Interviewer: The target is a NIPSNAP domain-containing protein from Burkholderiaceae, with this sequence: MIIELRTYKLKVGALEQYVRLYREHGYALQSRALGEPLGWYTVDGGILSTVISLWRYDSHEDRAQKRANLAANQDWQAYLREVSPLFEAMNNQFLVPIQLGAEART

The starting nanobody is: QLQLVESGGGLVQAGGSLRLSCTASGSFFEMGWFRQGPGKEREFVAYIQAAKGSPYYADSVKGRFTISRDNAKNTLYLQMNSLKSEDTAVYYCAAEPLLTLFVHVWGKGTRVTVSS

Here is the predicted structure of the unmutated complex.
Amino acid sequence: MIIELRTYKLKVGALEQYVRLYREHGYALQSRALGEPLGWYTVDGGILSTVISLWRYDSHEDRAQKRANLAANQDWQAYLREVSPLFEAMNNQFLVPIQLGAEART
Amino acid sequence: QLQLVESGGGLVQAGGSLRLSCTASGSFFEMGWFRQGPGKEREFVAYIQAAKGSPYYADSVKGRFTISRDNAKNTLYLQMNSLKSEDTAVYYCAAEPLLTLFVHVWGKGTRVTVSS
């Protein structure tokens, strides 16, 4: 199992428009293809105009296949054309869960 | 325009090696290789994360294939060793552009044929 943390910096003033477009046109398509995100957040203090999302995949192979399938969806591509101008930058990190409790060691 | 050009495919005997190259005309967030065998769906082979250069592989190629990236040449490589007949496929370079997030750009592919 892997976790991907994605960080999107939006252009000044674009956050509210991005969130509306995602809710209305992007979320259902993305969730159908990737599964529901573990979380989706805006930054309230720190680097503002920033969205953070967390995604769970069974493996890097699972992630790569699911993302390739999503990219082939024409409705997803139409959504991307609307939101792409709103982004300033993007970063990601791959995370591995730290097991706490009964299986802390192998 | 963002373009990917693959090269290095060909005919090789089982147990042999090939090195595939993919030259990109732009900046990409993430780059990787997919392949499509006869009558099969396109499947993941390997990718490399742009920021840290960490490689990731499909289970079927682990220990045999090595992905690497030369940022100065904007070129992605796939070293394929210990080739098997099951590795016969058209190999596609894929990348996610930095400026058009969430879009996969695909090359035209390079054919690899592994004979017994």

Designer: All structures and binding effects here are computational predictions, with no experimental measurements behind them.

Interviewer: Numbering each chain sequentially, what happens on swapping the binder's tyrosine 56 to glutamate?

Designer: The modelled interface deteriorates, so the starting design remains the incumbent, the best so far. Tyr56, just past the CDR2 loop, rests against the target's helical His60, whereas glutamate has no reliably predicted position. Losing that ring contact probably costs the design.

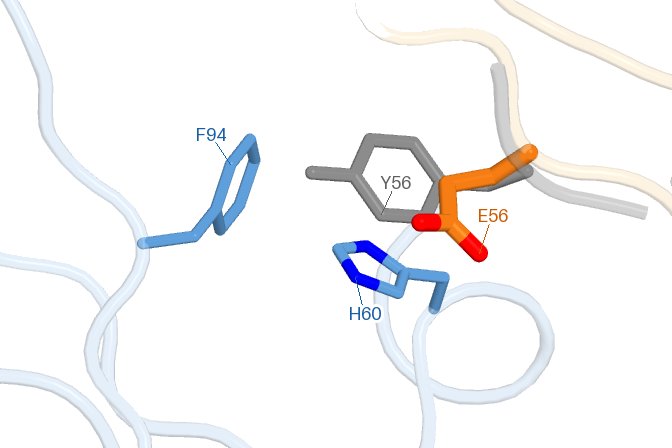
Tyrosine 56 to glutamate near target His60 and Phe94, with the old side chain gray, the new one orange and target residues blue. Dashes in these pictures mark polar contacts in a single prediction; only those that persist from model to model count as bonds in the text.

Interviewer: What about leucine 101 to proline, in CDR3?

Designer: This improves the modelled interface and becomes the incumbent. Proline keeps leucine's contacts with target Phe87 and Met90 and adds Tyr8, on a strand. Its compact ring seems to suit this hydrophobic patch, and it may also steady the loop.

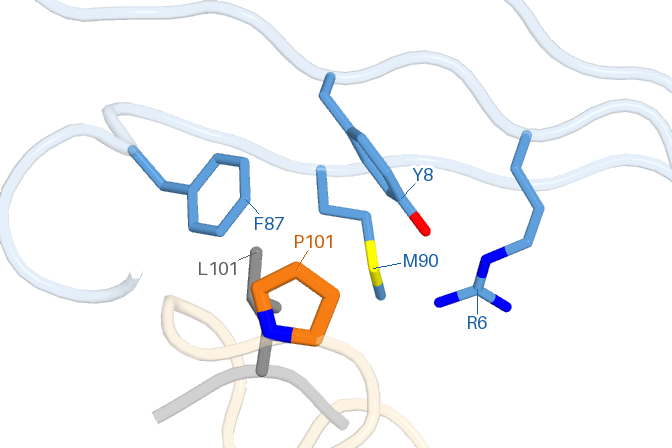
Leucine 101 to proline, with target Arg6, Tyr8, Phe87 and Met90.

Interviewer: And glutamate 30 to aspartate, in CDR1?

Designer: The modelled interface deteriorates, and glutamate stays. Either acid forms a salt bridge with target Arg63, but binder Tyr47 loses contact with target Ala64, and binder Phe102 and Val103 with target Leu80. Reaching the arginine with a shorter side chain may shift how the binder sits.

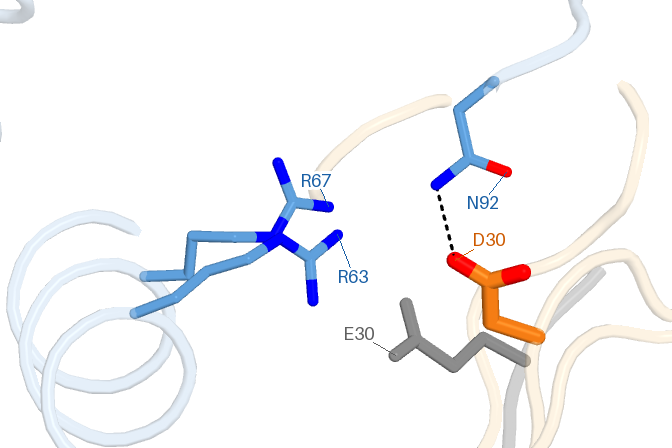
Glutamate 30 to aspartate, beside target Arg63, Arg67 and Asn92.

Interviewer: How does tyrosine 56 to valine fare?

Designer: It worsens the modelled interface and is dropped. Valine still meets target His60, and binder Glu30 gains a salt bridge to target Arg67, but binder Gln49 loses its hydrogen bond to target Asn92. A small branched side chain may be a poor substitute for a broad ring.

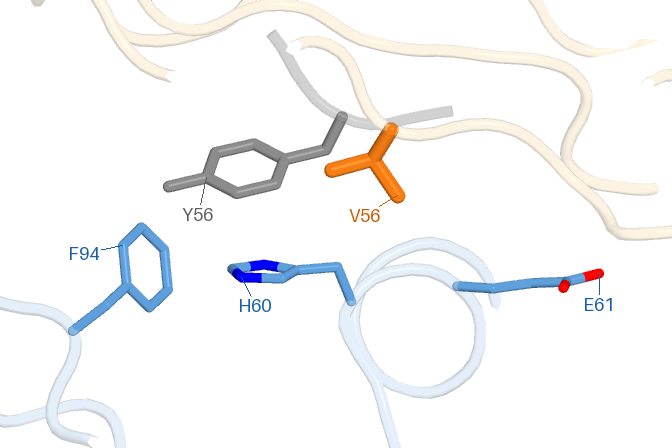
Tyrosine 56 to valine, with target His60, Glu61 and Phe94.

Interviewer: What comes of threonine 100 to aspartate, in CDR3?

Designer: The modelled interface deteriorates, so threonine is retained. It lies against target Ser84, while aspartate only grazes Leu80. Backbone hydrogen bonds from binder Phe44 to target Gln65 and binder Asp59 to target Glu61 disappear, although the latter pair's charge repulsion goes too. A carboxylate may be ill suited beside a nonpolar leucine.

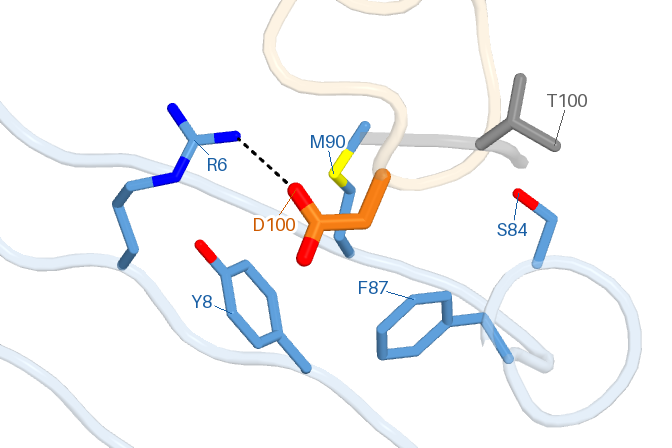
Threonine 100 to aspartate, among target Arg6, Tyr8, Ser84, Phe87 and Met90.

Interviewer: And tyrosine 56 to asparagine?

Designer: The incumbent holds, because the modelled interface deteriorates. Both residues touch target His60, so the contacts don't explain the difference.

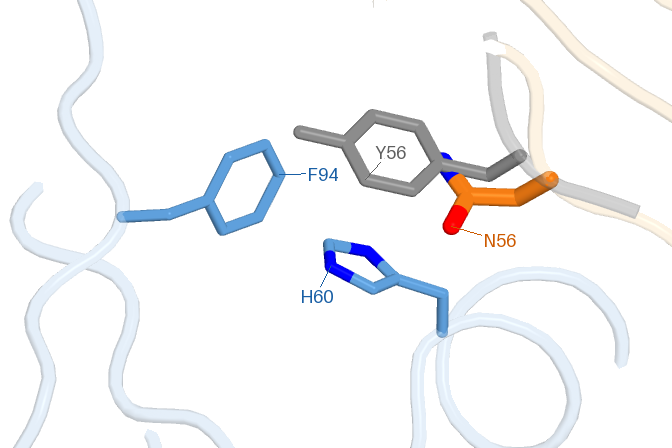
Tyrosine 56 to asparagine, near target His60 and Phe94.

Interviewer: The next step takes leucine 99 to threonine. What follows?

Designer: The modelled interface is essentially unchanged, and leucine stays. This CDR3 residue only brushes target Ser84, Phe87, Glu88 and Ala89, and threonine just skims Phe87 and Glu88. Binder Val103 also loses contact with target Leu80. These contacts apparently count for little in this design.

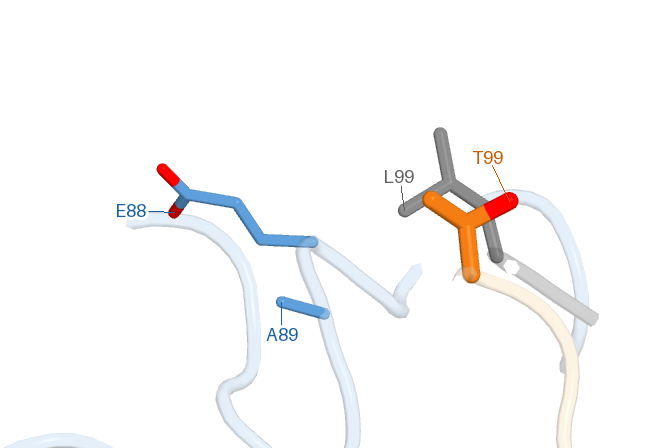
Leucine 99 to threonine, beside target Glu88 and Ala89.

Interviewer: What does phenylalanine 102 to glycine do?

Designer: The modelled interface improves, giving a new incumbent. The CDR3 phenylalanine presses against target Arg6, Tyr8, Arg67, Trp76 and Leu80, while glycine makes only glancing contact with Arg6, Arg67, Ala71, Trp76 and Leu80. The contacts alone don't account for the gain. Perhaps the ring crowds this site, or glycine permits a more comfortable backbone shape.

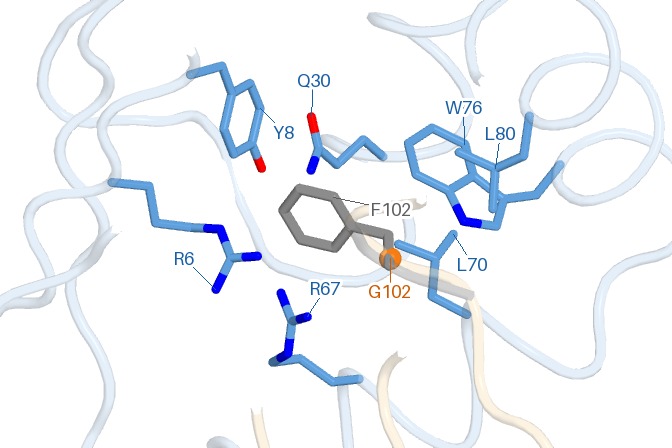
Phenylalanine 102 to glycine, with target residues including Arg6, Tyr8, Arg67, Trp76 and Leu80.

Interviewer: And phenylalanine 29 to valine, in CDR1?

Designer: That improves the modelled interface and is carried forward. Phenylalanine spans target Met90, Asn91 and Asn92, whereas valine touches only Met90. A smaller hydrophobic group may fit better beside the polar asparagines. The gain comes despite binder Glu30 now lying near the similarly charged target Glu4.

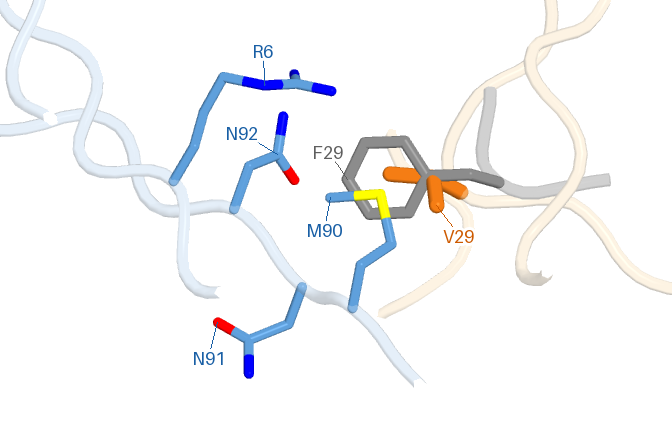
Phenylalanine 29 to valine, near target Arg6, Met90, Asn91 and Asn92.

Interviewer: How about tyrosine 56 to leucine?

Designer: The modelled interface deteriorates sharply, so tyrosine remains. In the incumbent it contacts target His60 and Phe94, and leucine reaches both too. However, binder Tyr47 loses its hydrogen bond to target Arg63 and its contact with Ala64. The flat ring may support the surrounding geometry in a way that hydrophobicity alone cannot.

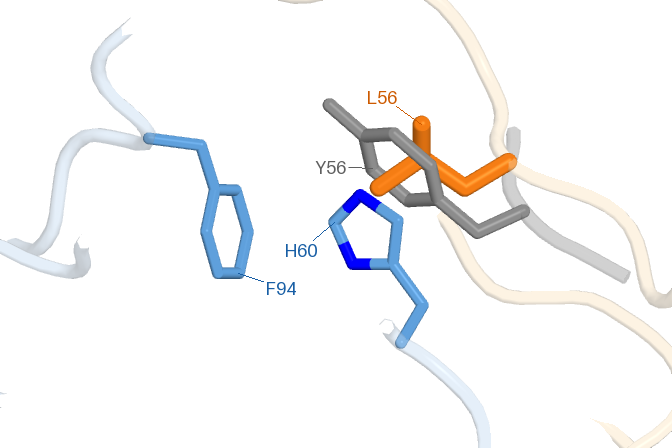
Tyrosine 56 to leucine, alongside target His60 and Phe94.

Interviewer: What happens with valine 103 to glycine?

Designer: The modelled interface improves, and this variant takes over as incumbent. Valine leans on target Leu80, while glycine scarcely reaches Leu80 or Ala71. Its CDR3 neighbours engage instead: Leu99 meets target Glu88, Thr100 meets target Leu80, and Gly102 makes a backbone hydrogen bond to target Trp76. The loop seems to settle better, outweighing a lost backbone hydrogen bond between binder Asp59 and target Glu61.

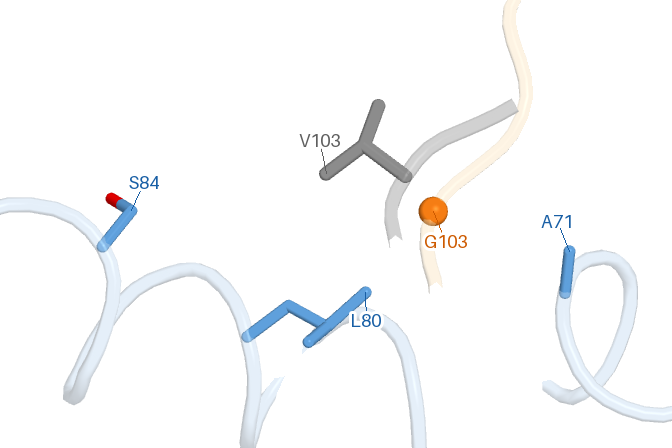
Valine 103 to glycine, with target Ala71, Leu80 and Ser84.

Interviewer: What about glutamate 30 to aspartate together with glutamine 49 to tyrosine?

Designer: There is a large deterioration in the modelled interface, and neither swap is kept. Asp30 retains the salt bridge to target Arg63 and escapes Glu4. In CDR2, Tyr49 still touches target Phe94, but trades glutamine's hydrogen bonds with the backbone and side chain of Asn92 for packing and a hydrogen bond at His60.

Binder Glu96 gains a salt bridge to target Arg63, while binder Tyr47 loses its hydrogen bond there and its contacts with target Ala64 and Phe94. Disruption of this network is a plausible cause, but the swaps' shares can't be separated.

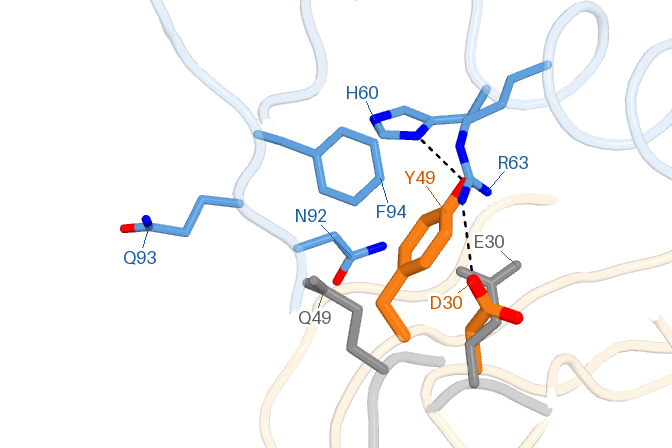
Glutamine 49 to tyrosine and glutamate 30 to aspartate, with target His60, Arg63, Asn92, Gln93 and Phe94.

Interviewer: And returning glycine 102 to phenylalanine?

Designer: The modelled interface deteriorates greatly, so glycine stays. The backbone hydrogen bond to target Trp76 survives, and the ring adds contacts with target Arg6, Leu34, Arg67, Leu70 and Trp76. Binder Glu30 gains a salt bridge to target Arg67, while binder Tyr47 parts from target Ala64. Glycine is now favored in two different backgrounds, suggesting that the ring's extra contacts come with crowding or strain.

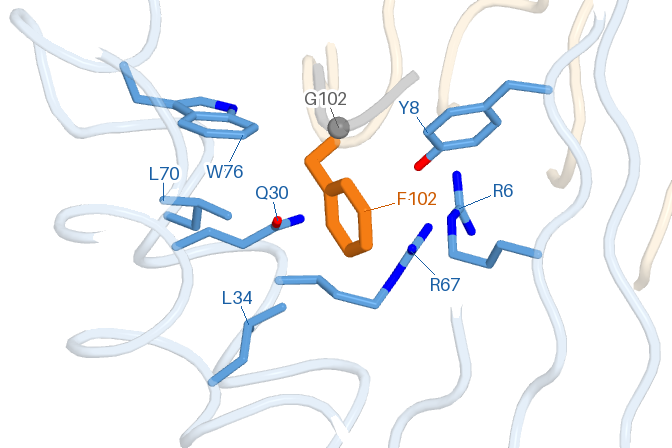
Glycine 102 to phenylalanine, with target residues including Arg6, Leu34, Arg67, Leu70 and Trp76.

Interviewer: Where does tyrosine 56 to serine lead?

Designer: To a poorer modelled interface, leaving the incumbent in place. Serine touches target His60 and hydrogen bonds to it, but no longer reaches Phe94, and binder Tyr47 loses its hydrogen bond to target Arg63. A hydroxyl without the ring appears insufficient.

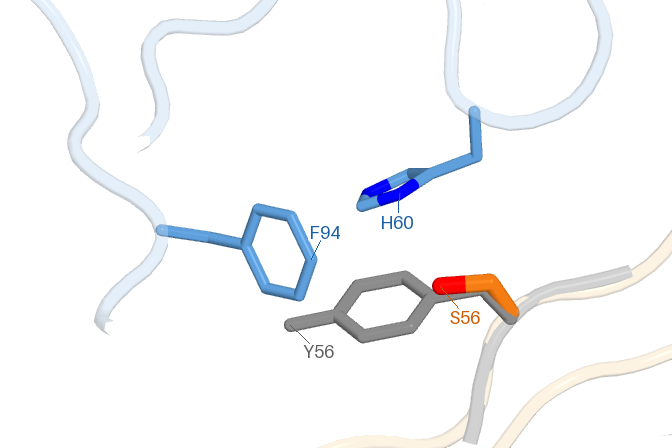
Tyrosine 56 to serine, next to target His60 and Phe94.

Interviewer: What about tyrosine 47 to glutamine, at the approach to CDR2?

Designer: With that swap the modelled interface deteriorates, and tyrosine is kept. It hydrogen bonds to target His60 and Arg63 while nestling against His60, Ala64 and Phe94. Glutamine preserves only the bond to Arg63, so tyrosine's value probably lies in combining polar bonding with a broad packing surface.

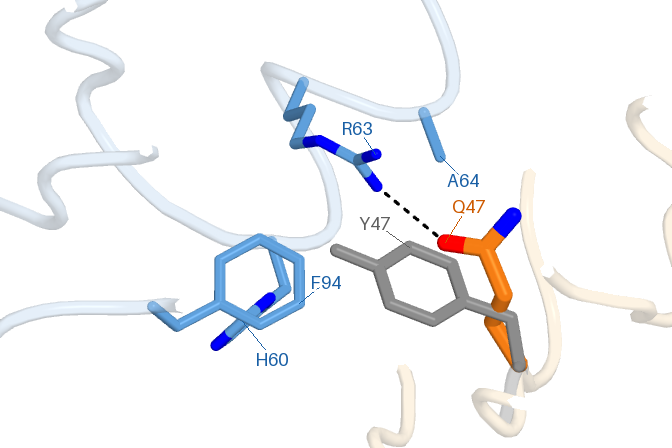
Tyrosine 47 to glutamine, among target His60, Arg63, Ala64 and Phe94.

Interviewer: How does proline 101 to aspartate turn out?

Designer: The modelled interface deteriorates severely, so proline stays. Aspartate forms salt bridges with target Arg6 and Arg67, hydrogen bonds to Tyr8 and still touches Tyr8 and Met90, but gives up Phe87.

Distant contacts move too. Binder Phe34 exchanges target Ala68 for Glu61, binder Phe44 exchanges target Ala64 for His60, binder Val29 picks up target Asn91, and binder Tyr47 loses its hydrogen bond to target His60. The new charge pairs may pull the binder askew, and apparently don't replace proline's nonpolar fit.

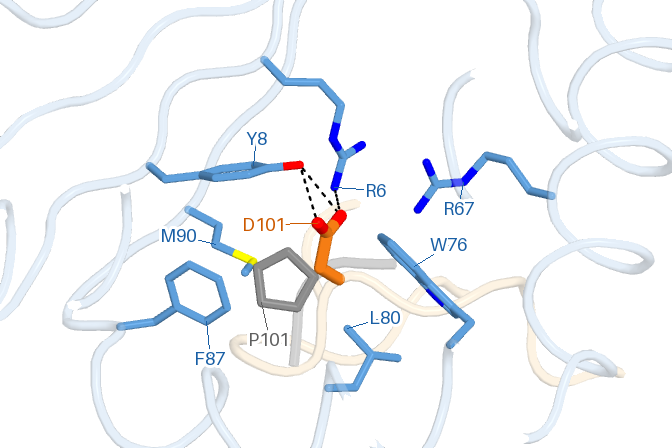
Proline 101 to aspartate, with target residues including Arg6, Tyr8, Arg67, Phe87 and Met90.

Interviewer: This step pairs phenylalanine 28 to tyrosine with histidine 104 to leucine. What results?

Designer: The modelled interface improves, and both swaps join the incumbent. Neither residue at CDR1 position 28 makes lasting contact with the target. In CDR3, Leu104 keeps histidine's contacts with target Ala68 and Ala71 and drops Arg67. Leucine plausibly suits those helical alanines, although neither swap can be credited alone.

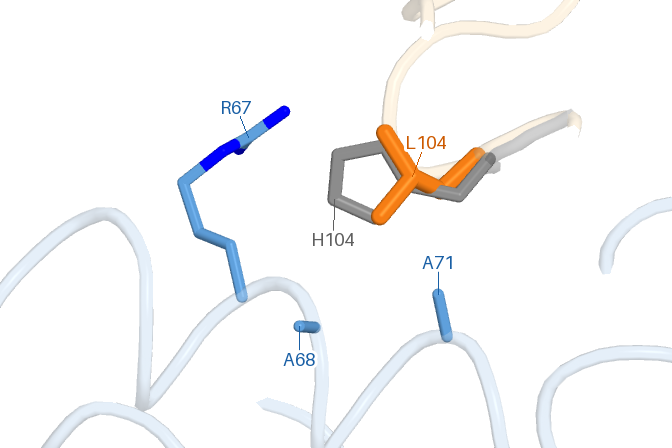
Histidine 104 to leucine, beside target Arg67, Ala68 and Ala71.

Interviewer: And leucine 99 to tyrosine with glycine 103 to lysine?

Designer: The modelled interface stays about level, so the incumbent stands. Tyr99 keeps leucine's contact with target Glu88 but not Phe87. Lys103 lies against target Leu80, which glycine hardly touches, while binder Thr100 loses that contact. Gains and losses may cancel, and position 103 can evidently hold a long side chain in this combination.

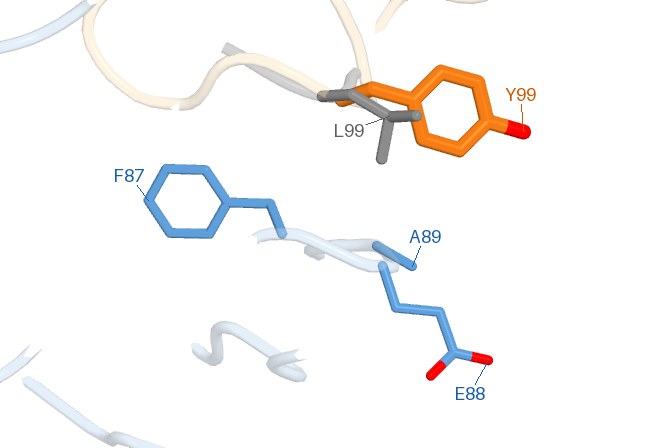
Leucine 99 to tyrosine, near target Phe87, Glu88 and Ala89.

Interviewer: Which design ranks highest overall?

Designer: The one carrying Tyr28, Val29, Pro101, Gly102, Gly103 and Leu104. Its modelled interface is far better than the starting one and is predicted with confidence. Its sequence is: QLQLVESGGGLVQAGGSLRLSCTASGSYVEMGWFRQGPGKEREFVAYIQAAKGSPYYADSVKGRFTISRDNAKNTLYLQMNSLKSEDTAVYYCAAEPLLTPGGLVWGKGTRVTVSS

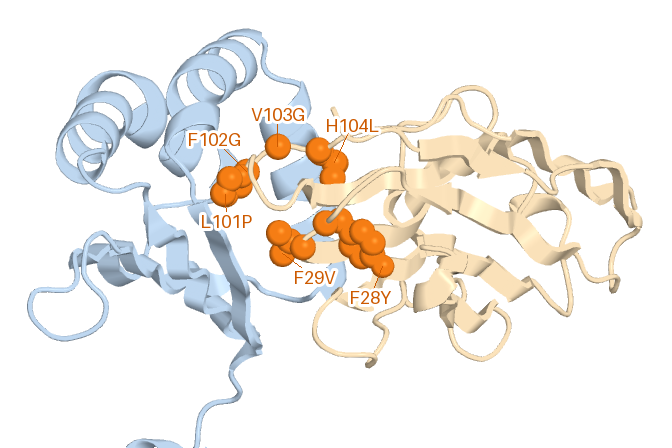
The whole final complex, with the target pale blue, the binder pale orange and side chains that differ from the start as orange spheres.

Interviewer: What does this target want from a binder?

Designer: Around target His60, Arg63 and Phe94, the predictions favor tyrosines at binder positions 47 and 56, with binder Gln49 hydrogen bonding to target Asn92. Binder Glu30 pairs with target Arg63. Binder Glu96 pairs with target Arg6 and Arg67, and binder Phe34, Phe44 and Trp106 cover the helix around target Ala64 and Ala68, though no swap tests these positions.

The predictions also favor compact nonpolar residues, with binder Pro101 against target Tyr8, Phe87 and Met90, and binder Val29 against Met90. Glycine is preferred at binder position 102, where the backbone bonds to target Trp76. Glycine also beats valine at 103, though that position and 99 seem more tolerant. Leucine at 104 is supported only alongside tyrosine at 28.

In the binder, they argue against phenylalanine at 102, aspartate at 30, 100 or 101, and giving up the rings at 47 and 56. Extra packing or a new salt bridge can accompany a worse modelled interface, so judge each swap by what happens across the whole site.